# Side-chain replacements in a minibinder against PhnG

The target was the phosphonate C-P lyase system protein PhnG from Flexistipes.

Target sequence: MNRRDLNFVFQNSDKNQLNRLYEKISSEQKVIVIQEPTSQTIMLPMKDPVSGGTFYAGEVLVTTSTVEVSGSKGWAMVMDDNPELSLILSTIDGCFASGLYTDLIESLYISTLTKISDTREKINQMVNATKVNFDLM

Starting minibinder: GDEEAAKEMLEFLDELADEVLEAFLENGEFTDEMREKFLKKLEKKAKEIARKAGGSYKRMLDYYEIAKEALASNMPSFLYAVHLMKEAAQ

Structure prediction before any mutation:
């Protein structure tokens, strides 16, 4: 489990579990906000399949924040205008960097990976069922 | 070959993304000087991979060009681009 993976994985976590972890952290730790949650548009470069040149294919709205917990900085980038989730995830990131709540953070990470895997398997089963029907024709 | 070159670049990009984030958190901001430093590291690695390639390295160059443009833009763009490239490679 690396630090950058927490950011992307936890965006898929159960919101009640995230909120409970955040409430525990907030009640026990001083969370200093260095950068308030701020939304911005980022531009994703892509390859043009015809020319092979680079162009901007998409704009993605994200919300970033920076906090400090127990002397370590935490950072998060979450999809869409979502200041609450950004603050929750930057706070968890700061705790992870400080070596705090690592058992709870790892447990949520593993639980969320299981959720992601189950969702992908359900999608694959639907695609494979359609694909098998075409193959049998 | 092409697959080995692409894999080496993606592994480097993953490591570079860690370095970029760590430098940002330590400094408190992502400066133009830091951006130039990381862009030079990226270019140096791409040339190294291309020099070692015994054949095609087109996918490696695609990763390089995407990463270069994203990093030149801003840090969040670069970190997200690396994440998407890793996801697509799974």
């Amino acid at each position: 489990m690396n630090r950058r993976d927490l950011n992307f994985v936890f965006q898929n976590s159960d919101k009640n579990q995230l909120n409970r972890l955040y409430e525990k952290i907030s009640s026990e730790q001083k969370v200093i906000v260095i950068q308030e949650p701020t939304s911005q548009t980022i531009m994703l470069p892509m390859k043009d399949p015809v020319s092979g040149g680079t162009f901007y294919a998409g704009e993605v709205l994200v919300t970033t924040s920076t906090v400090e917990v127990s002397g370590s900085k935490g950072w998060a980038m979450v999809m869409d205008d979502n200041p609450e989730l950004s603050l929750i995830l930057s706070t968890i990131d700061g705790c992870f960097a400080s070596g705090l709540y690592t058992d709870l953070i790892e447990s949520l990470y593993i639980s969320t990976l299981t959720k992601i895997s189950d969702t992908r398997e359900k999608i694959n089963q639907m695609v494979n069922a359609t694909k098998v029907n075409f193959d049998l024709m | 070959g092409d697959e080995e070159a692409a894999k080496e670049m993606l592994e480097f990009l993953d490591e570079l993304a860690d370095e970029v984030l760590e430098a940002f958190l330590e400094n408190g901001e992502f400066t133009d000087e830091m951006r130039e430093k990381f862009l030079k590291k990226l270019e140096k690695k791409a040339k190294e991979i291309a020099r070692k390639a015994g054949g095609s390295y087109k996918r490696m160059l695609d990763y390089y060009e995407i990463a270069k443009e994203a990093l030149a833009s801003n840090m969040p763009s670069f970190l997200y681009a690396v994440h998407l490239m890793k996801e697509a490679a799974q």

All structures were modeled, and their effects on binding are estimates that no experiment has tested.

## Round 1: Ile66→Val + Met75→Ala

Against the starting design, the first reference, this pair was predicted to bind more weakly. In helix 3, Val66 kept isoleucine's contact with target Lys47 and added Pro45 and Met46, but binder Glu65 lost its salt bridge to Lys47. In helix 4, Ala75 fell short of target Trp75, which methionine had packed against. Either loss could have contributed.

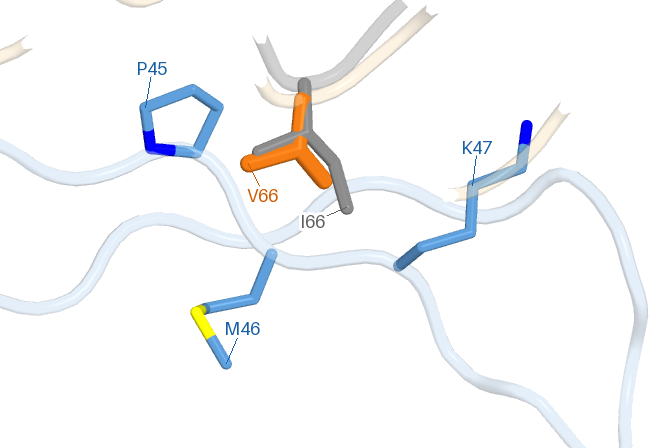
Ile66→Val near target Pro45, Met46 and Lys47, with the old side chain gray, the new one orange and target residues blue. These views use one predicted model apiece and draw its polar contacts as dashes; a bond that most other predictions lack is treated as absent in the text.

## Round 2: Lys7→Glu + Ser73→Gln + Leu79→Phe

In silico, affinity improved, and this variant became the reference. Unlike serine, Gln73 in helix 3 reached target Met43, packing on it and hydrogen-bonding to its backbone. The larger Phe79 in helix 4 kept leucine's contact with target Trp75 and added Arg4. Position 7 made no steady contact before or after, so the longer reach at 73 and 79 was the likelier explanation.

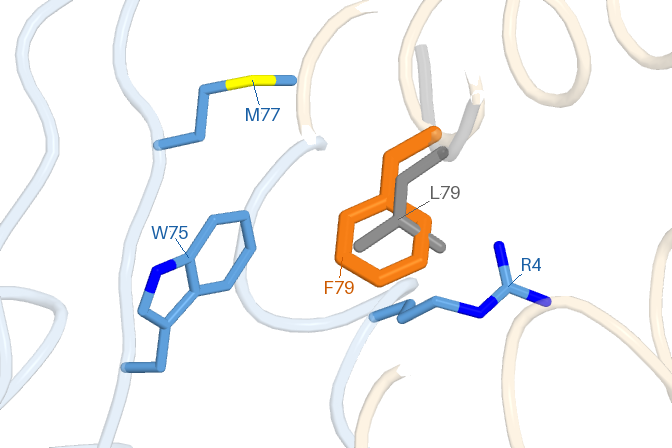
Leu79→Phe with target Arg4, Trp75 and Met77.

## Round 3: Glu22→Gly + Asp62→Pro + Glu69→Arg

When these were introduced, predicted binding declined sharply. Glu69 in helix 3 had packed on target Pro45 and Thr54 and hydrogen-bonded to Tyr56; arginine met only Phe55. Binder positions 62 and 66 both lost target Lys47. Position 22 had no steady contact either way, although glycine and proline can both destabilize helices.

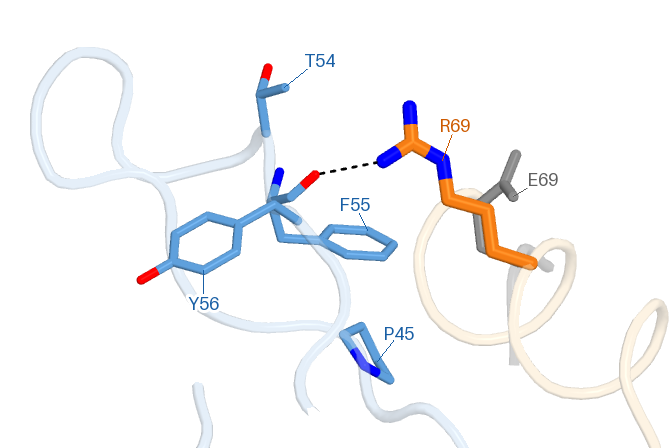
Glu69→Arg with target Pro45, Thr54, Phe55 and Tyr56.

## Round 4: Asp14→Tyr + Asp62→Glu

Here the replacements lowered predicted binding. Tyr14 in helix 1 kept the backbone hydrogen bond to target Arg4 but, being uncharged, gave up aspartate's salt bridge. Glu62 lost contact with target Lys47, and so did the salt bridge from binder Glu65, suggesting a cost from weaker charge pairing.

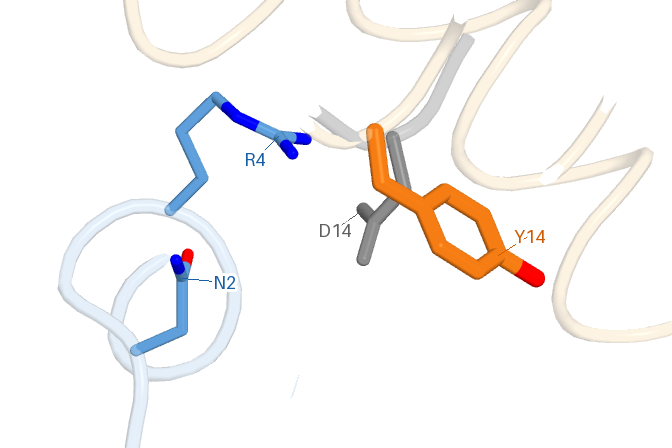
Asp14→Tyr beside target Asn2 and Arg4.

## Round 5: Asp62→Tyr + Asn74→Gly

This pair seemed to leave modeled affinity intact, and the reference was retained. Tyr62 packed on target Lys47 as aspartate had, while Gly74, in a loop, shed only glancing contacts with target Gln40 and Ile42. Binder Glu65 again lost its salt bridge, which therefore appeared dispensable in this setting.

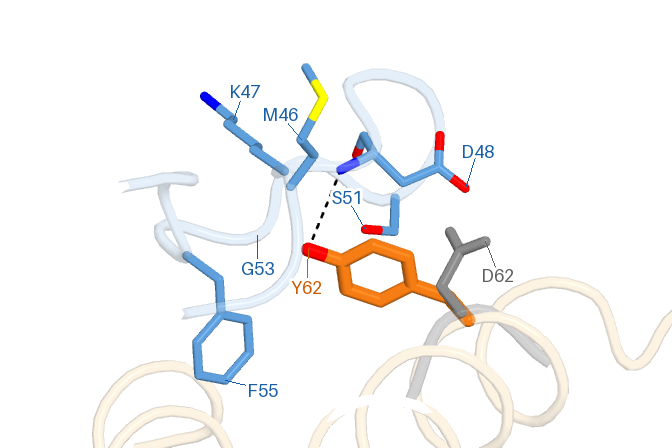
Asp62→Tyr with nearby target residues including Met46, Lys47 and Phe55.

## Round 6: Ser77→Lys + Leu84→Ile

This helix 4 variant was predicted to be a much looser binder than the reference. Lys77 kept serine's contacts with target Ile42 and Met43 and added Leu44, while position 84 moved from target Leu44 to Met46. In helix 3, binder Glu69, Ala70 and Gln73 all lost contacts, perhaps because the long lysine crowded this closely packed patch.

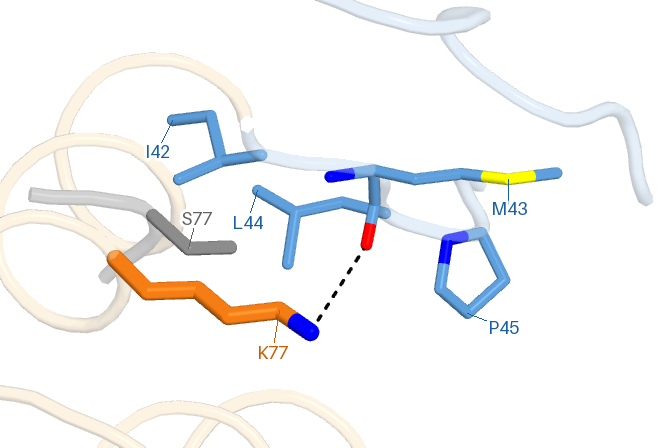
Ser77→Lys along target Ile42, Met43, Leu44 and Pro45.

## Round 7: Asp62→Trp + Glu69→Tyr + Tyr80→Ile

Compared with the reference, predicted binding was far weaker. Tyr80 in helix 4 had lain against target Ile42, Leu44, Val60 and Met79; the smaller isoleucine lost Val60 and Met79 while gaining Met77. Tyr69 retained only target Thr54. These losses apparently outweighed Trp62, which kept target Lys47 and added Met137.

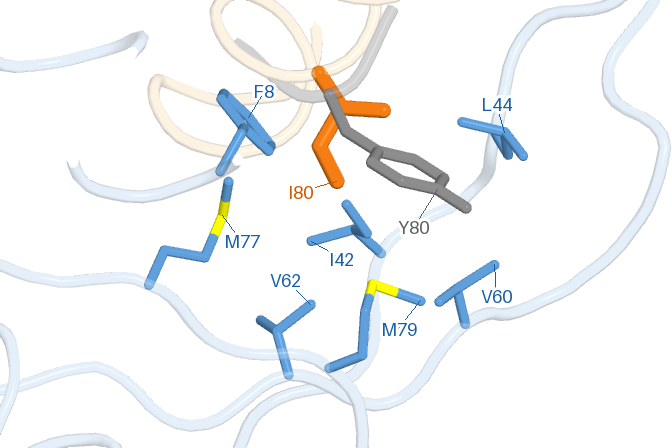
Tyr80→Ile among target residues including Ile42, Leu44, Val60, Met77 and Met79.

## Round 8: Ala70→Asn + Met75→Gln

Computed affinity fell steeply, and the variant could not be placed reliably on the target. Ala70 in helix 3 had packed on target Pro45, and binder Met75 on target Trp75. Polar amides plausibly suited these nonpolar contacts poorly, but no dependable structure was available to show it.

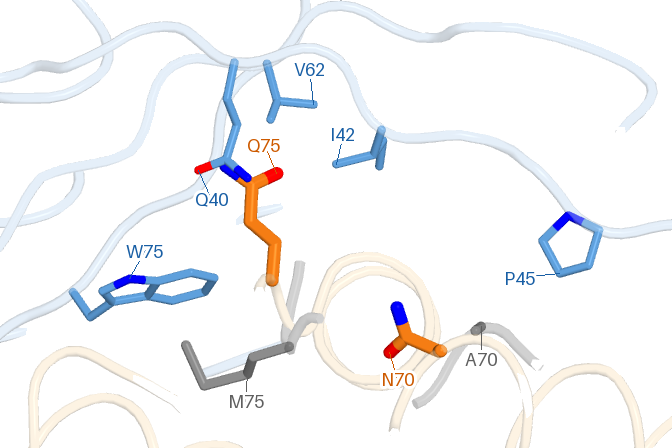
Ala70→Asn + Met75→Gln laid onto the reference's pose, near target Ile42, Pro45 and Trp75.

## Round 9: Asp18→Pro + Glu26→Ser + Ala70→Lys

With these in place, predicted binding dropped greatly, again without a trustworthy pose. Proline removed the acid that had paired with target Arg4 and may have distorted helix 1. Glu26 had only grazed target Lys73. Lys70, like asparagine before it, put a larger polar group where alanine had met target Pro45.

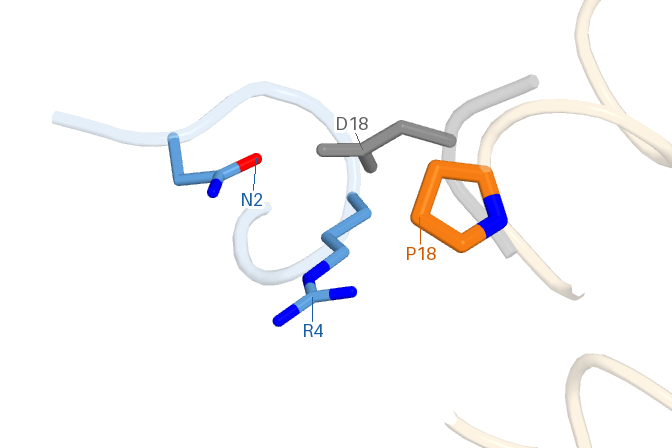
Asp18→Pro near target Asn2 and Arg4.

## Round 10: Ile66→Phe + Gln73→Ala + Phe79→Tyr

Here the combination reduced modeled binding. Ala73 gave up target Met43, and Phe66 kept target Pro45 but lost Lys47. Tyr79 added target Phe8 and a hydrogen bond to the Arg4 backbone, yet binder Asp14, Ala17 and Asp18 each lost an interaction with Arg4. The new bond may have come at the expense of helix 1.

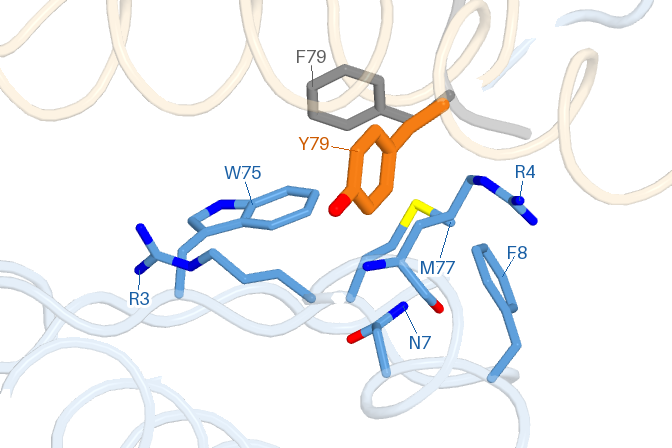
Phe79→Tyr with target residues including Arg4, Phe8 and Trp75.

## Round 11: Asp14→Glu + His83→Tyr

These appeared to diminish predicted affinity. Glu14 kept the charge and the backbone hydrogen bond but lost the salt bridge to target Arg4, suggesting that side-chain length mattered too. Tyr83 in helix 4 packed on target Phe8, as histidine had.

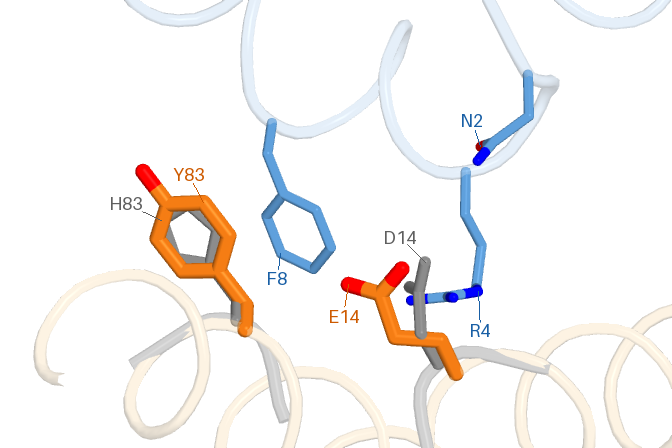
Asp14→Glu + His83→Tyr with target Asn2, Arg4 and Phe8.

## Round 12: Leu21→Ile + Glu69→Phe + Tyr80→His

The result was a far looser binder in the model. Ile21 in helix 1 preserved packing on target Trp75. Phe69 stayed on target Thr54 and Tyr56 but left Pro45, and the smaller, more polar His80 traded target Leu44 for Met77. Binder Ala70 and Ser77 also lost contacts, consistent with a poorer fit along target residues 43–45.

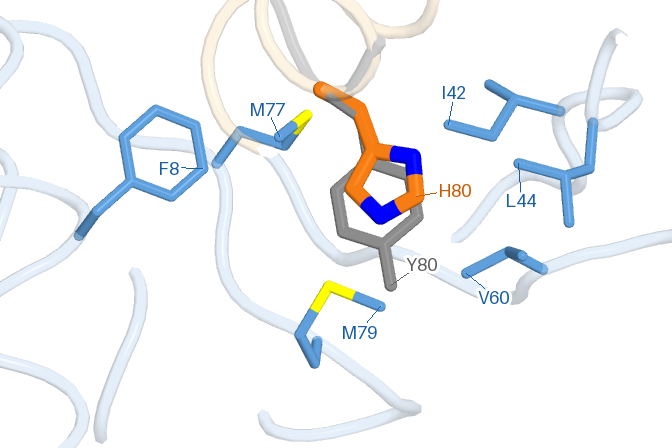
Tyr80→His among target Phe8, Ile42, Leu44, Val60, Met77 and Met79.

## Round 13: Gly28→Asp + Glu65→Asp + His83→Leu

Predicted binding was weaker than the reference's. Loop residue Asp28 formed a salt bridge with target Lys73, which glycine had only brushed. Asp65 still paired with target Lys47, and Leu83 still packed on target Phe8. Binder Ala70 and Pro76 lost packing, but the contacts did not clearly explain the decline.

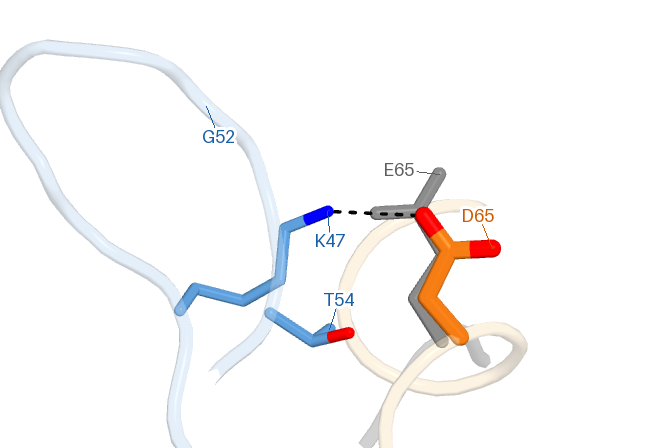
Glu65→Asp with target Lys47, Gly52 and Thr54.

## Round 14: Glu22→Gln + Glu69→Trp + His83→Phe

In silico, affinity declined substantially. Gln22 just reached target Arg3, and Phe83 kept target Phe8. Trp69 spread across target Met43, Leu44, Pro45 and Tyr56 but lacked glutamate's hydrogen bond. Binder Ile66, Ala70 and Gln73 each lost an interaction, as though the bulky ring had displaced its neighbors.

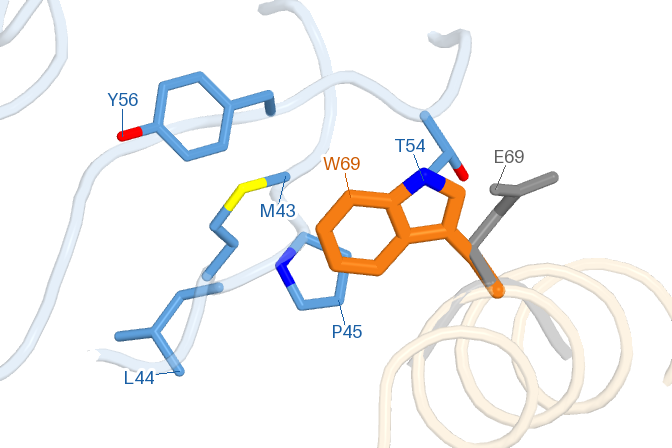
Glu69→Trp with target Met43, Leu44, Pro45, Thr54 and Tyr56.

## Round 15: Leu25→Glu + Ile66→Tyr

When these were introduced, predicted binding held about steady, and the reference stayed. The pose shifted, however. Glu25 in helix 1 left target Lys73 for a salt bridge with Arg3. Tyr66 kept target Pro45 and exchanged Lys47 for Phe55, Tyr56 and Ala57, hydrogen-bonding to the Phe55 backbone. These gains may have offset binder Leu21 and Phe24 leaving target Trp75.

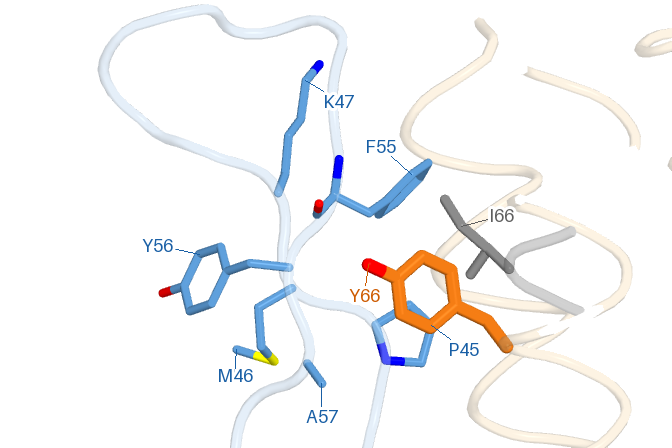
Ile66→Tyr with target residues including Pro45, Lys47, Phe55, Tyr56 and Ala57.

## Round 16: Ser77→Ala + Ala81→Ile

Here the pair raised predicted binding and was carried into a new reference. Ala77 kept packing on target Ile42 while giving up serine's hydrogen bond to the Met43 backbone. Ile81 in helix 4 reached target Pro45, where alanine had made no steady contact, and binder Ile66 gained target Met46. Fuller nonpolar packing probably more than repaid the lost bond.

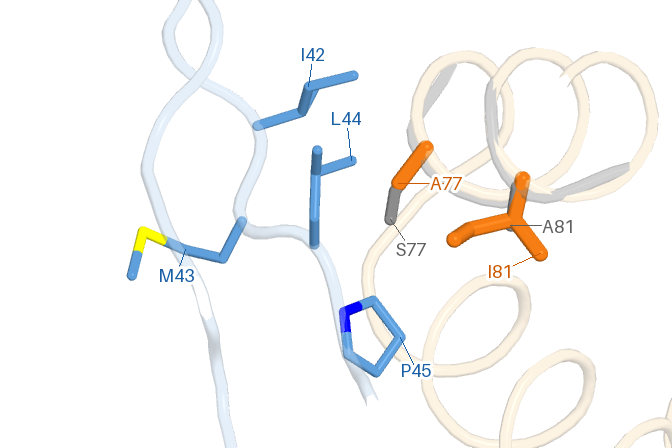
Ser77→Ala + Ala81→Ile along target Ile42, Met43, Leu44 and Pro45.

## Round 17: Glu65→Asp + Ile66→Asp + Gln73→Leu

These seemed to diminish modeled affinity severely. Asp65 merely grazed its former salt-bridge partner, target Lys47. Asp66 kept Lys47 but lost target Pro45 and Met46, a nonpolar surface likely ill suited to an acid. Leu73 packed on target Met43 without glutamine's hydrogen bond, and binder Glu69 and Tyr80 also lost contacts.

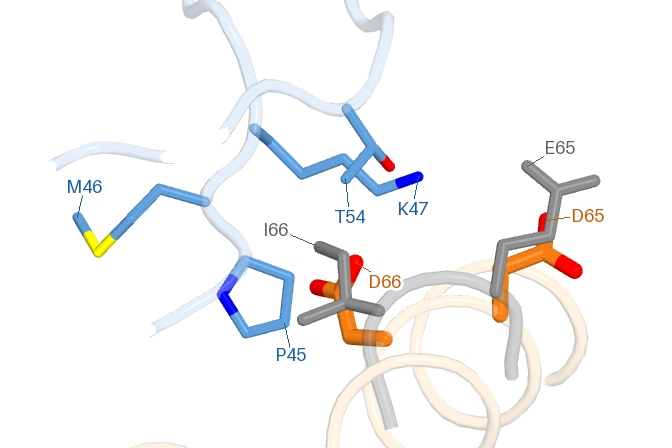
Glu65→Asp + Ile66→Asp with target Pro45, Met46, Lys47 and Thr54.

## The resulting design

The best design came from round 16 and carried Lys7→Glu + Ser73→Gln + Ser77→Ala + Leu79→Phe + Ala81→Ile. It was predicted to bind far better than the start, with a confidently modeled interface.

Final minibinder: GDEEAAEEMLEFLDELADEVLEAFLENGEFTDEMREKFLKKLEKKAKEIARKAGGSYKRMLDYYEIAKEALAQNMPAFFYIVHLMKEAAQ

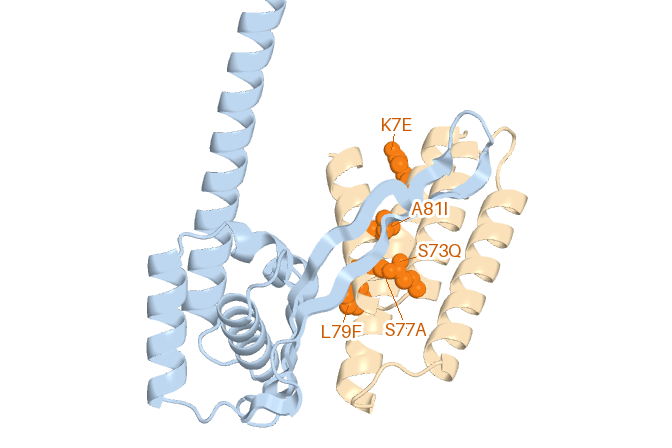
The final complex, with the target pale blue, the binder pale orange and side chains that differ from the start as orange spheres.

## What this target wants

Because replacements always came in groups, preferences at single positions remain inferences.

The predictions favored close, mostly nonpolar packing along target Ile42 to Met46: small residues at binder positions 70 and 77, isoleucine at 66 and 81, and Tyr80 against the hydrophobic patch around target Leu44 and Val60. Binder Leu21, Phe24, Met75 and Phe79 covered target Trp75, and His83 met target Phe8. The favored polar partners were Asp14 and Asp18 for target Arg4, Glu69 for target Tyr56, and Gln73 for the target Met43 backbone.

The models argued against large polar residues at 70 or 77, arginine or aromatics at 69, smaller residues at 80, an acid at 66, and proline within helices. Tyrosine at 62 or 66 was tolerated without predicted gain. New contacts often failed to help when neighboring residues lost theirs, so the predictions favored extending a side chain's reach while preserving the surrounding fit.